# Mutating an antibody against Helicobacter bilis DNA primase

The primase surface covered by this antibody Fv consisted mostly of short strands and loops, where exposed aromatic and aliphatic side chains lay among charged ones. All structures and binding effects here were computed, not measured, and may be mistaken.

Target sequence: MPTPLTKPLVCYHEKQTNTQGETMIAKERIQEVKDKDLVNVCERLGIELQKNGRNYVAICPFHIENKASFTINTQKNLWYCFGCGEGGDTIKLYMKMKNVNFVKAIDELSILA

Starting antibody: VH: EVQLVESGGGLVQPGGSLRLSCAASGFTIDDKLIHWVRQAPGKGLEWVASILMMLDITSYADSVKGRFTISADTSKNTAYLQMNSLRAEDTAVYYCARNGKLEDKRTGETTSYIAYWGQGTLVTVSS VL: DIQMTQSPSSLSASVGDRVTITCRASQSIGDNLAWYQQKPGKAPKLLIYSADNLKSGVPSRFSGSRSGTDFTLTISSLQPEDFATYYCQQNFGGPATFGQGTKVEIK

Predicted complex (target, then binder):
Amino acid sequence: MPTPLTKPLVCYHEKQTNTQGETMIAKERIQEVKDKDLVNVCERLGIELQKNGRNYVAICPFHIENKASFTINTQKNLWYCFGCGEGGDTIKLYMKMKNVNFVKAIDELSILA
Amino acid sequence: EVQLVESGGGLVQPGGSLRLSCAASGFTIDDKLIHWVRQAPGKGLEWVASILMMLDITSYADSVKGRFTISADTSKNTAYLQMNSLRAEDTAVYYCARNGKLEDKRTGETTSYIAYWGQGTLVTVSS
Amino acid sequence: DIQMTQSPSSLSASVGDRVTITCRASQSIGDNLAWYQQKPGKAPKLLIYSADNLKSGVPSRFSGSRSGTDFTLTISSLQPEDFATYYCQQNFGGPATFGQGTKVEIK
């Protein structure tokens, strides 16, 4: 059942283009991918996390500074970097780490254990 | 247009309480780093507190810990500073401020600095 | 905690003068420093970020530089609208820390 449902969405948009396709992705599938545990995803992406109270912290992978400004709230499953002001959910993290578009991030995250 | 509008300042006796409000417009406060920065008459700028609603993170200057509480109400798009056990040295203009994203011209990387300020609201703590 | 030591506390200058203000960090902070201008009765205004990046709309007579933990704000030819108080702010970590300010007054 893996499936054909994901292929037509190669038409994820640029005008119709890279982004049109993503509108074909079911909201339920998007939510399943968003709910993938950020701590696990970060570990799979090679981000070295350290526990800090209820949160996790790391050196931010998105800008070059020597401080642990990247923070994960595990209850909300969201991240934010105090150094560069970027933040988001699991999908945004993956898009930025892999430099891939929304549709590709969902596809790749879907098969990440 | 990004705007921050403070209110709630006034005259209060030592030991009293006030709640300051910072009404935000042109953005939603959920994923922005919001600060209170104060300035006593004739003195410099002093950071007081910060909040990031997105991660439920707050932080405070040592001078106000245990007396001041920063909070926000996303449905009203407003941040607050509850000030209790006020002292004469808390007399200041209180500014609400927000970080903005900026681009480092050498590297192209995004960076973040306080870039938006409200007009300030005066708190006077006096007998 | 990171302390920012700003000097001088005040200076007097004439229109057209070159003005230099310094800020020293108590530890290495890289380029993580901003400069703000504040006029009486107004909120601060961001001038320079990341040590030497000029904020959009700020006149080119303003510049910033770093040497180690020493940061410099320079106004190459002082104008009447530049009489104000200037603050540095470290953006590296911990509590946001401002320098104590430098008041630039007309001579």

Numbering runs sequentially along each chain. Antibody residues are marked heavy or light, and all others belong to the target.

Initially, heavy CDR-H2 covered the patch around L78, Y80 and F82 and formed a salt bridge with K76. Heavy CDR-H3 reached H63, I64 and the stretch from C84 to E86, while light CDR-L3 met K67. Each variant was built on the baseline, the best design up to that point, and judged against it.

## Heavy E109->Y and T111->V

With heavy E109->Y and T111->V installed, the antibody was predicted to be a superior binder. In CDR-H3, heavy E109 had rested against H63 and I64, hydrogen bonding to the I64 backbone. Tyrosine gave up that bond but also reached F62, plausibly suiting this largely nonpolar loop better than a carboxylate.

Heavy 111 only grazed G83 and C84 with either side chain, and light N91 lost its backbone hydrogen bond to K67. The mutations could not be credited separately, and both entered the baseline.

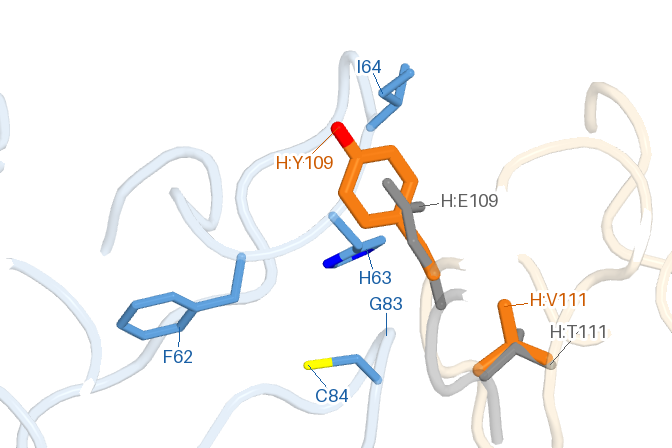
Heavy E109->Y and T111->V near F62, H63, I64, G83 and C84, with old side chains gray, new ones orange and target residues blue. Here and below, any dashes link polar atoms that lie close in one sampled model; the text follows the consensus of the predictions, so the two can differ.

## Heavy L52->Q and M53->R, light G93->H and G94->S

These four mutations gave a likely poorer binder than the baseline. Heavy Q52 still met Y80 and F82, but set a polar amide against their rings. Heavy R53 lost the backbone hydrogen bond to K76 and brought a positive charge near that lysine. Either could have contributed. Light 93 stayed marginal to K67, and light 94 lost its faint contact there.

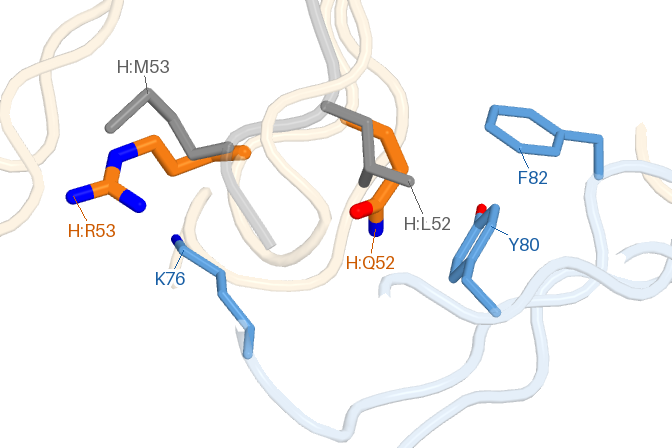
Heavy L52->Q and M53->R with K76, Y80 and F82.

## Heavy L55->W

The heavy L55->W variant bound the target far worse in the prediction. This CDR-H2 leucine had nestled among T71, N73, L78, W79 and Y80. Tryptophan gained hydrogen bonds to the L78 and W79 backbone and reached G87, but no longer lay against T71 or N73. Heavy M53 also lost its bond to K76, and heavy M54 left G87 and G88, suggesting that the large ring displaced its neighbors.

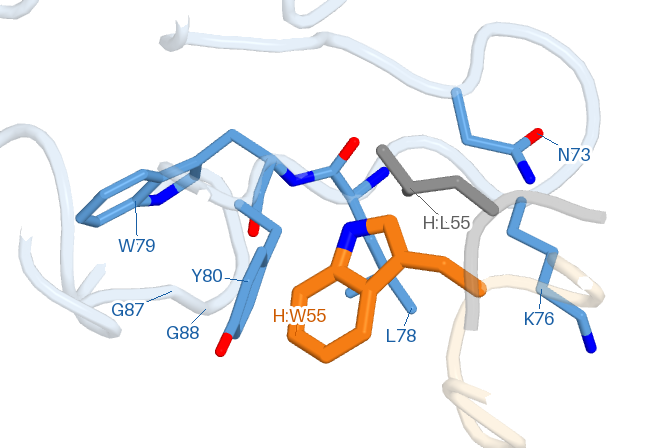
Heavy L55->W among N73, K76, L78, W79, Y80, G87 and G88.

## Light F92->Y

The predicted effect of light F92->Y on binding was a large improvement. Both rings lay against K67 from CDR-L3, so the contacts did not explain the gain. A tyrosine hydroxyl may suit the polar surroundings of a lysine, although no new hydrogen bond appeared. Light Y92 was carried forward.

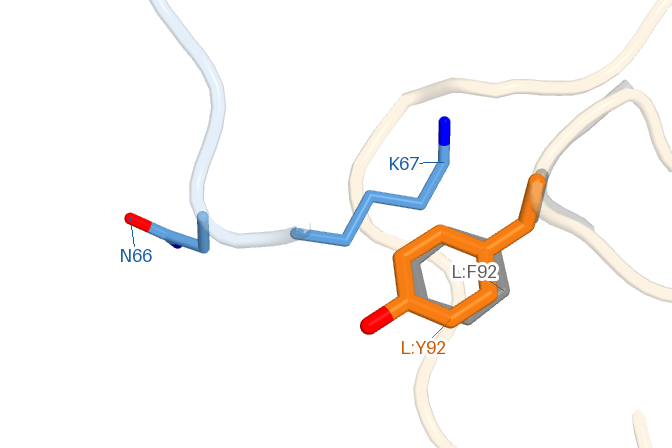
Light F92->Y beside N66 and K67.

## Heavy K32->T

With heavy K32->T in place, modelled binding was far weaker than for the baseline. Neither residue at this CDR-H1 position made steady contact with the target. Heavy K101, however, stopped resting against E86 and gained a hydrogen bond to the G85 backbone. The cost was presumably indirect, perhaps through the shape of neighboring loops.

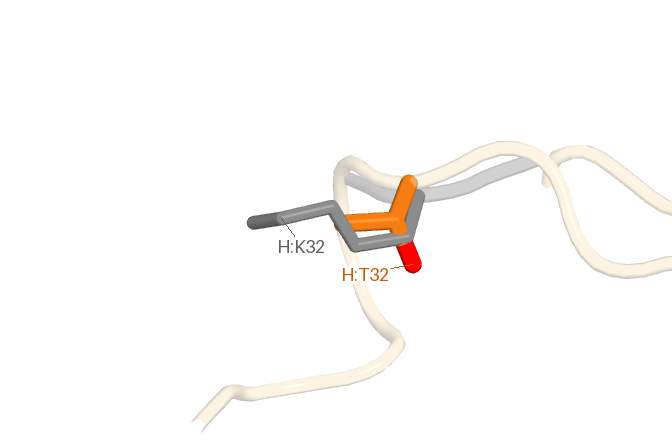
Heavy K32->T, with no target residue close enough to be drawn.

## Heavy L55->I

The heavy L55->I change was predicted to hurt binding severely. Isoleucine kept the leucine's contacts and added F82, while heavy M54 lost Y80 and heavy K101 gained a hydrogen bond to the G85 backbone. These small shifts did not readily explain so large a loss. Branching nearer the backbone may have fitted poorly with the loop as it then stood.

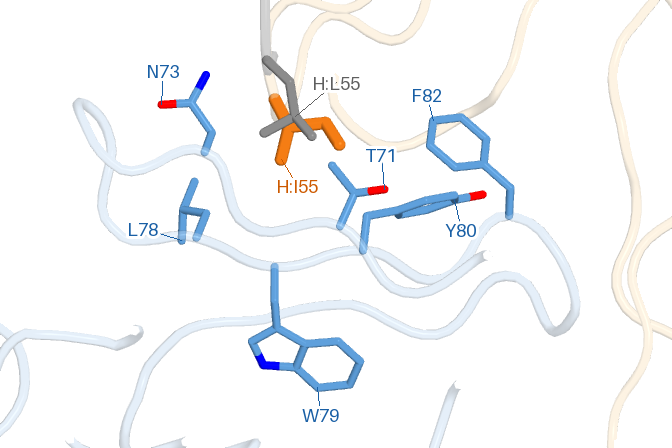
Heavy L55->I among T71, N73, L78, W79, Y80 and F82.

## Heavy S112->F

With heavy S112->F installed, the model indicated a far inferior binder. The CDR-H3 serine had sat against C84, its backbone hydrogen bonded to that of G83. The variant could not be placed reliably on the target, so its contacts were unknown. So close an approach between backbones probably left no room for a ring.

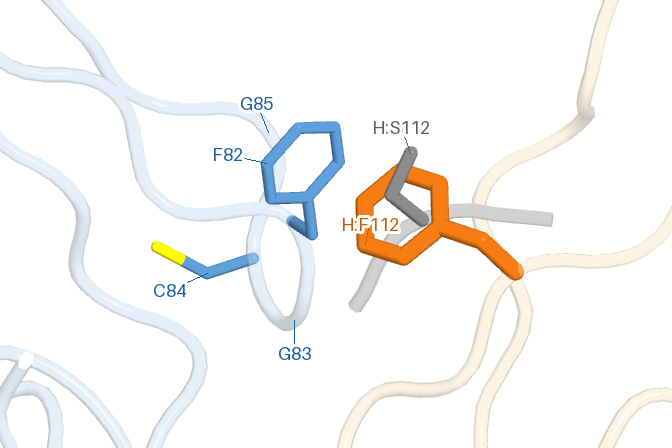
Heavy S112->F beside F82, G83, C84 and G85.

## Heavy M54->L

Heavy M54->L gave a binder likely on par with the baseline. Leucine preserved the backbone hydrogen bond to K76 and the contacts with L78, Y80 and G87, losing only G88. A similar hydrophobic side chain apparently served as well, but the baseline kept methionine.

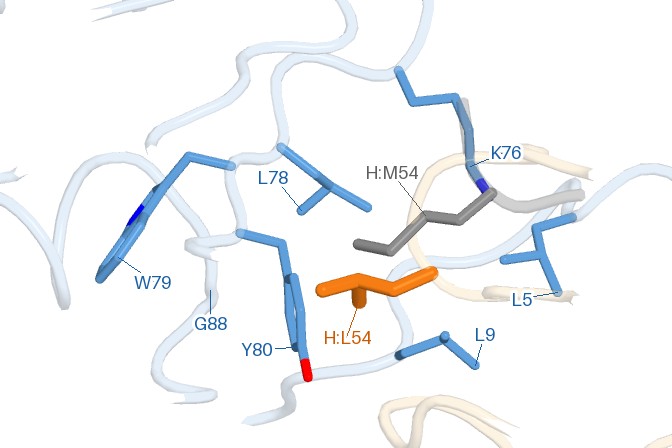
Heavy M54->L with nearby target residues including K76, L78, Y80 and G88.

## Heavy L52->I and light G93->S

This double variant was computed to bind the target worse. Heavy I52 still touched Y80 and F82, and light S93 remained at the fringe of K67. Nearby, heavy M54 lost its bond to K76, and heavy L55 traded contact with N73 and L78 for F82. That pattern suggested a less favorable seating of CDR-H2.

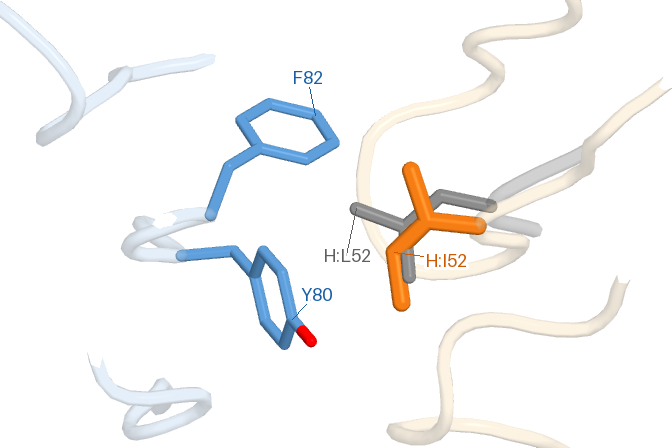
Heavy L52->I against Y80 and F82.

## Heavy Y109->F and S112->W, light N91->D and G93->I

The modelled effect of these four mutations was a large reduction in binding. No trustworthy complex emerged. Heavy Y109 had covered F62, H63 and I64, whereas the two light positions had offered little contact. Given the earlier phenylalanine result, crowding by heavy W112 near G83 and C84 was a plausible cause, though it was not isolated.

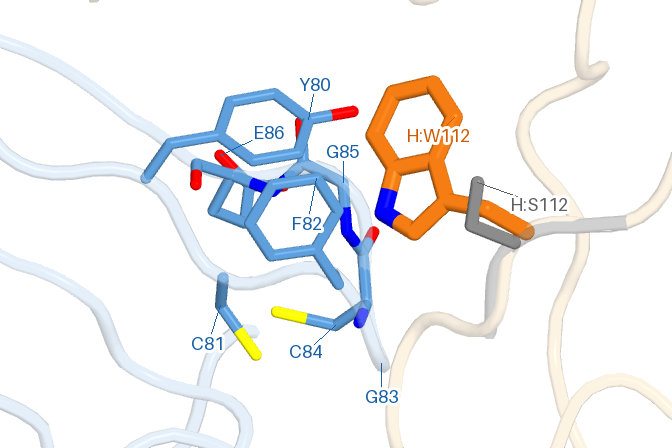
Heavy S112->W laid onto the earlier design's pose, near the target stretch from Y80 to E86.

## Heavy L52->Q, D56->T and Y109->F, light Y92->F

With these mutations in place, expected binding was weaker than for the baseline. Heavy T56 replaced the salt bridge to K76 with a hydrogen bond, heavy F109 lost F62, and heavy Q52 again put an amide against Y80 and F82. Heavy M53 and M54 lost their bonds to K76, and the latter also left Y80. Light F92 gained a backbone hydrogen bond to K67 but undid an earlier favorable mutation. Several of these changes may have shared the cost.

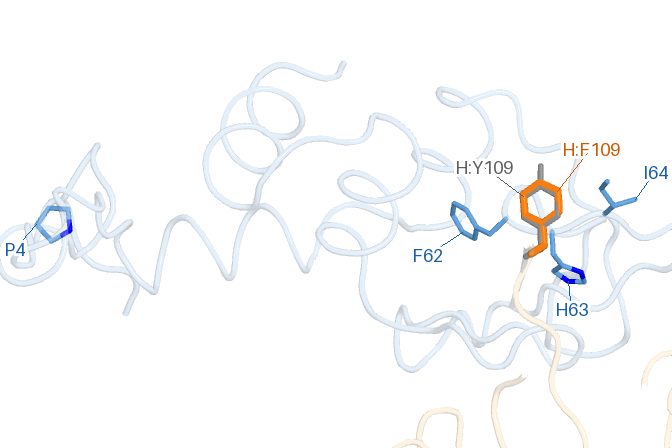
Heavy Y109->F near P4, F62, H63 and I64.

## Heavy L52->I

On its own, heavy L52->I hurt predicted binding. Contact with Y80 and F82 persisted, but heavy M54 again lost its K76 bond, and heavy L55 again exchanged N73 and L78 for F82. The isoleucine was thus enough to reproduce the shifts seen when it was paired with light G93->S.

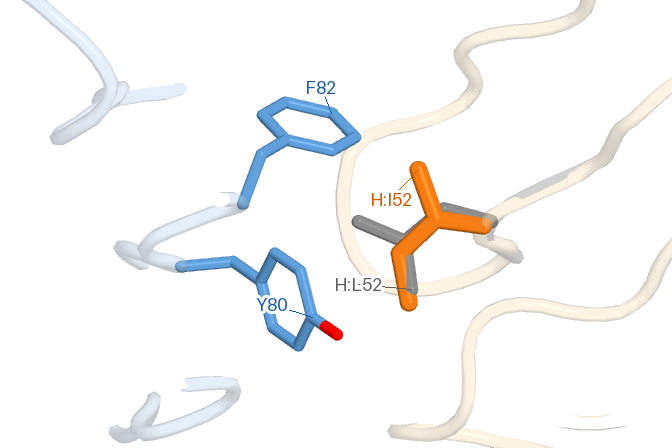
Heavy L52->I beside Y80 and F82.

## Heavy D56->L

With heavy D56->L installed, the antibody was expected to be an inferior binder. Leucine still lay against K76 but could not form the aspartate's salt bridge. This edge of the CDR-H2 patch appeared to reward charge pairing over added hydrophobicity.

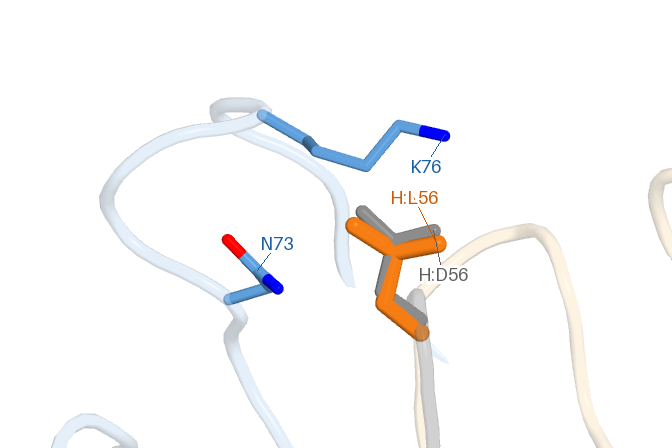
Heavy D56->L near N73 and K76.

## Heavy L33->W

Heavy L33->W gave what was likely a much poorer binder. The CDR-H1 leucine had flanked F82 together with heavy L52 and I57. With tryptophan, the model found no dependable binding arrangement, possibly because the space around F82 was already filled.

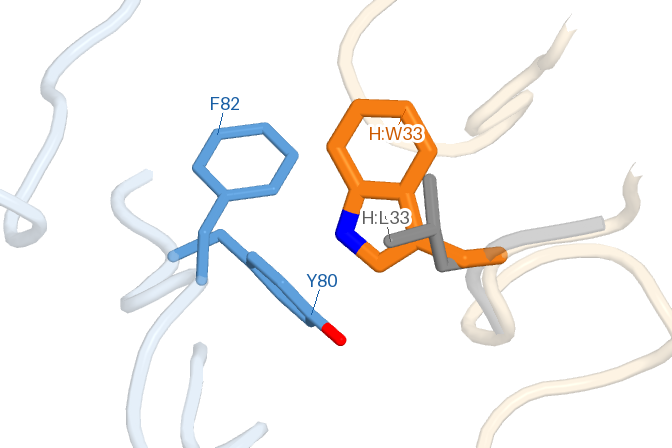
Heavy L33->W laid onto the earlier design's pose, beside Y80 and F82.

## Heavy D30->Y, L52->I, M53->S and L55->I

This variant was predicted to bind the target better. Heavy Y30 brushed K76 and L78, where the CDR-H1 aspartate had made no steady contact. Heavy S53 kept the backbone hydrogen bond to K76, heavy I52 kept Y80 and F82, and heavy I55 added F82 to the leucine's contacts.

Each isoleucine had been unfavorable alone, so their effects depended on context. They may have fitted each other, or heavy Y30 or S53 may have accommodated or outweighed them. All four mutations entered the baseline together.

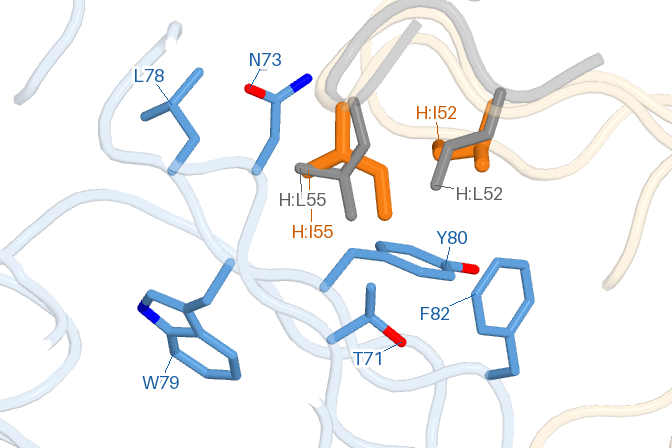
Heavy L55->I and L52->I among T71, N73, L78, W79, Y80 and F82.

## Heavy I52->W, D56->E and S112->A, light G94->F

Judged against the baseline, the computed effect of this set was a large reduction in binding. The complex was too uncertain to read contacts from. Heavy W52 may have crowded Y80 and F82, while heavy E56 lengthened the partner of K76. Heavy A112 removed a hydroxyl near C84, and light F94 added bulk near K67. No single cause could be assigned.

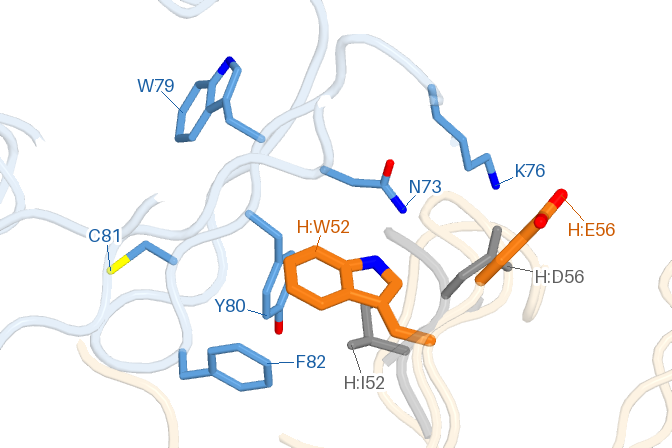
Heavy I52->W and D56->E laid onto the earlier design's pose, near N73, K76, Y80 and F82.

## The resulting antibody

The best design carried heavy D30->Y, L52->I, M53->S, L55->I, E109->Y and T111->V, plus light F92->Y. It was predicted to bind far better than the starting antibody, with a confidently modelled interface.

Final antibody: VH: EVQLVESGGGLVQPGGSLRLSCAASGFTIYDKLIHWVRQAPGKGLEWVASIISMIDITSYADSVKGRFTISADTSKNTAYLQMNSLRAEDTAVYYCARNGKLEDKRTGYTVSYIAYWGQGTLVTVSS VL: DIQMTQSPSSLSASVGDRVTITCRASQSIGDNLAWYQQKPGKAPKLLIYSADNLKSGVPSRFSGSRSGTDFTLTISSLQPEDFATYYCQQNYGGPATFGQGTKVEIK

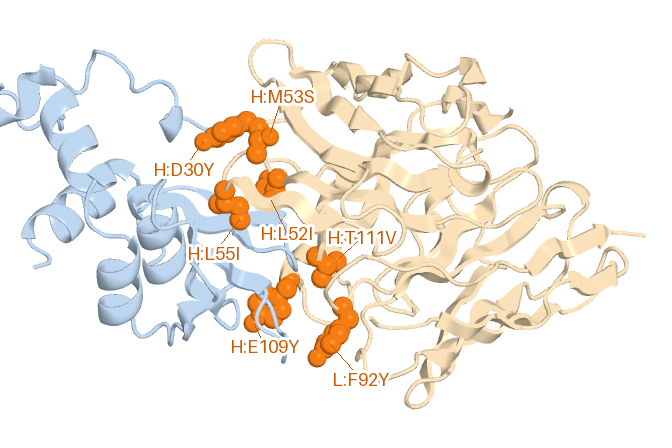
The whole final complex, with the target pale blue, the antibody pale orange and side chains that differ from the start as orange spheres.

## What this target wants from a binder

The predictions favored medium-sized hydrophobic side chains at heavy 33, 52, 54 and 55, with heavy I57 alongside, covering L78, Y80 and F82. Around that core, they favored aspartate at heavy 56 for K76, serine at heavy 112 beside G83 and C84, and tyrosine at light 92 against K67. Heavy Y109 covered F62 to I64, although its benefit was never isolated, and heavy K101, never mutated, paired with E86.

The predictions disfavored large aromatics at heavy 33, 55 and 112, and loss of the K76 salt bridge. Combinations with glutamine or tryptophan at heavy 52, or arginine at heavy 53, also fared poorly. Heavy K32 was best retained despite lacking steady contact, and the isoleucines at heavy 52 and 55 were favored only as a set with heavy Y30 and S53.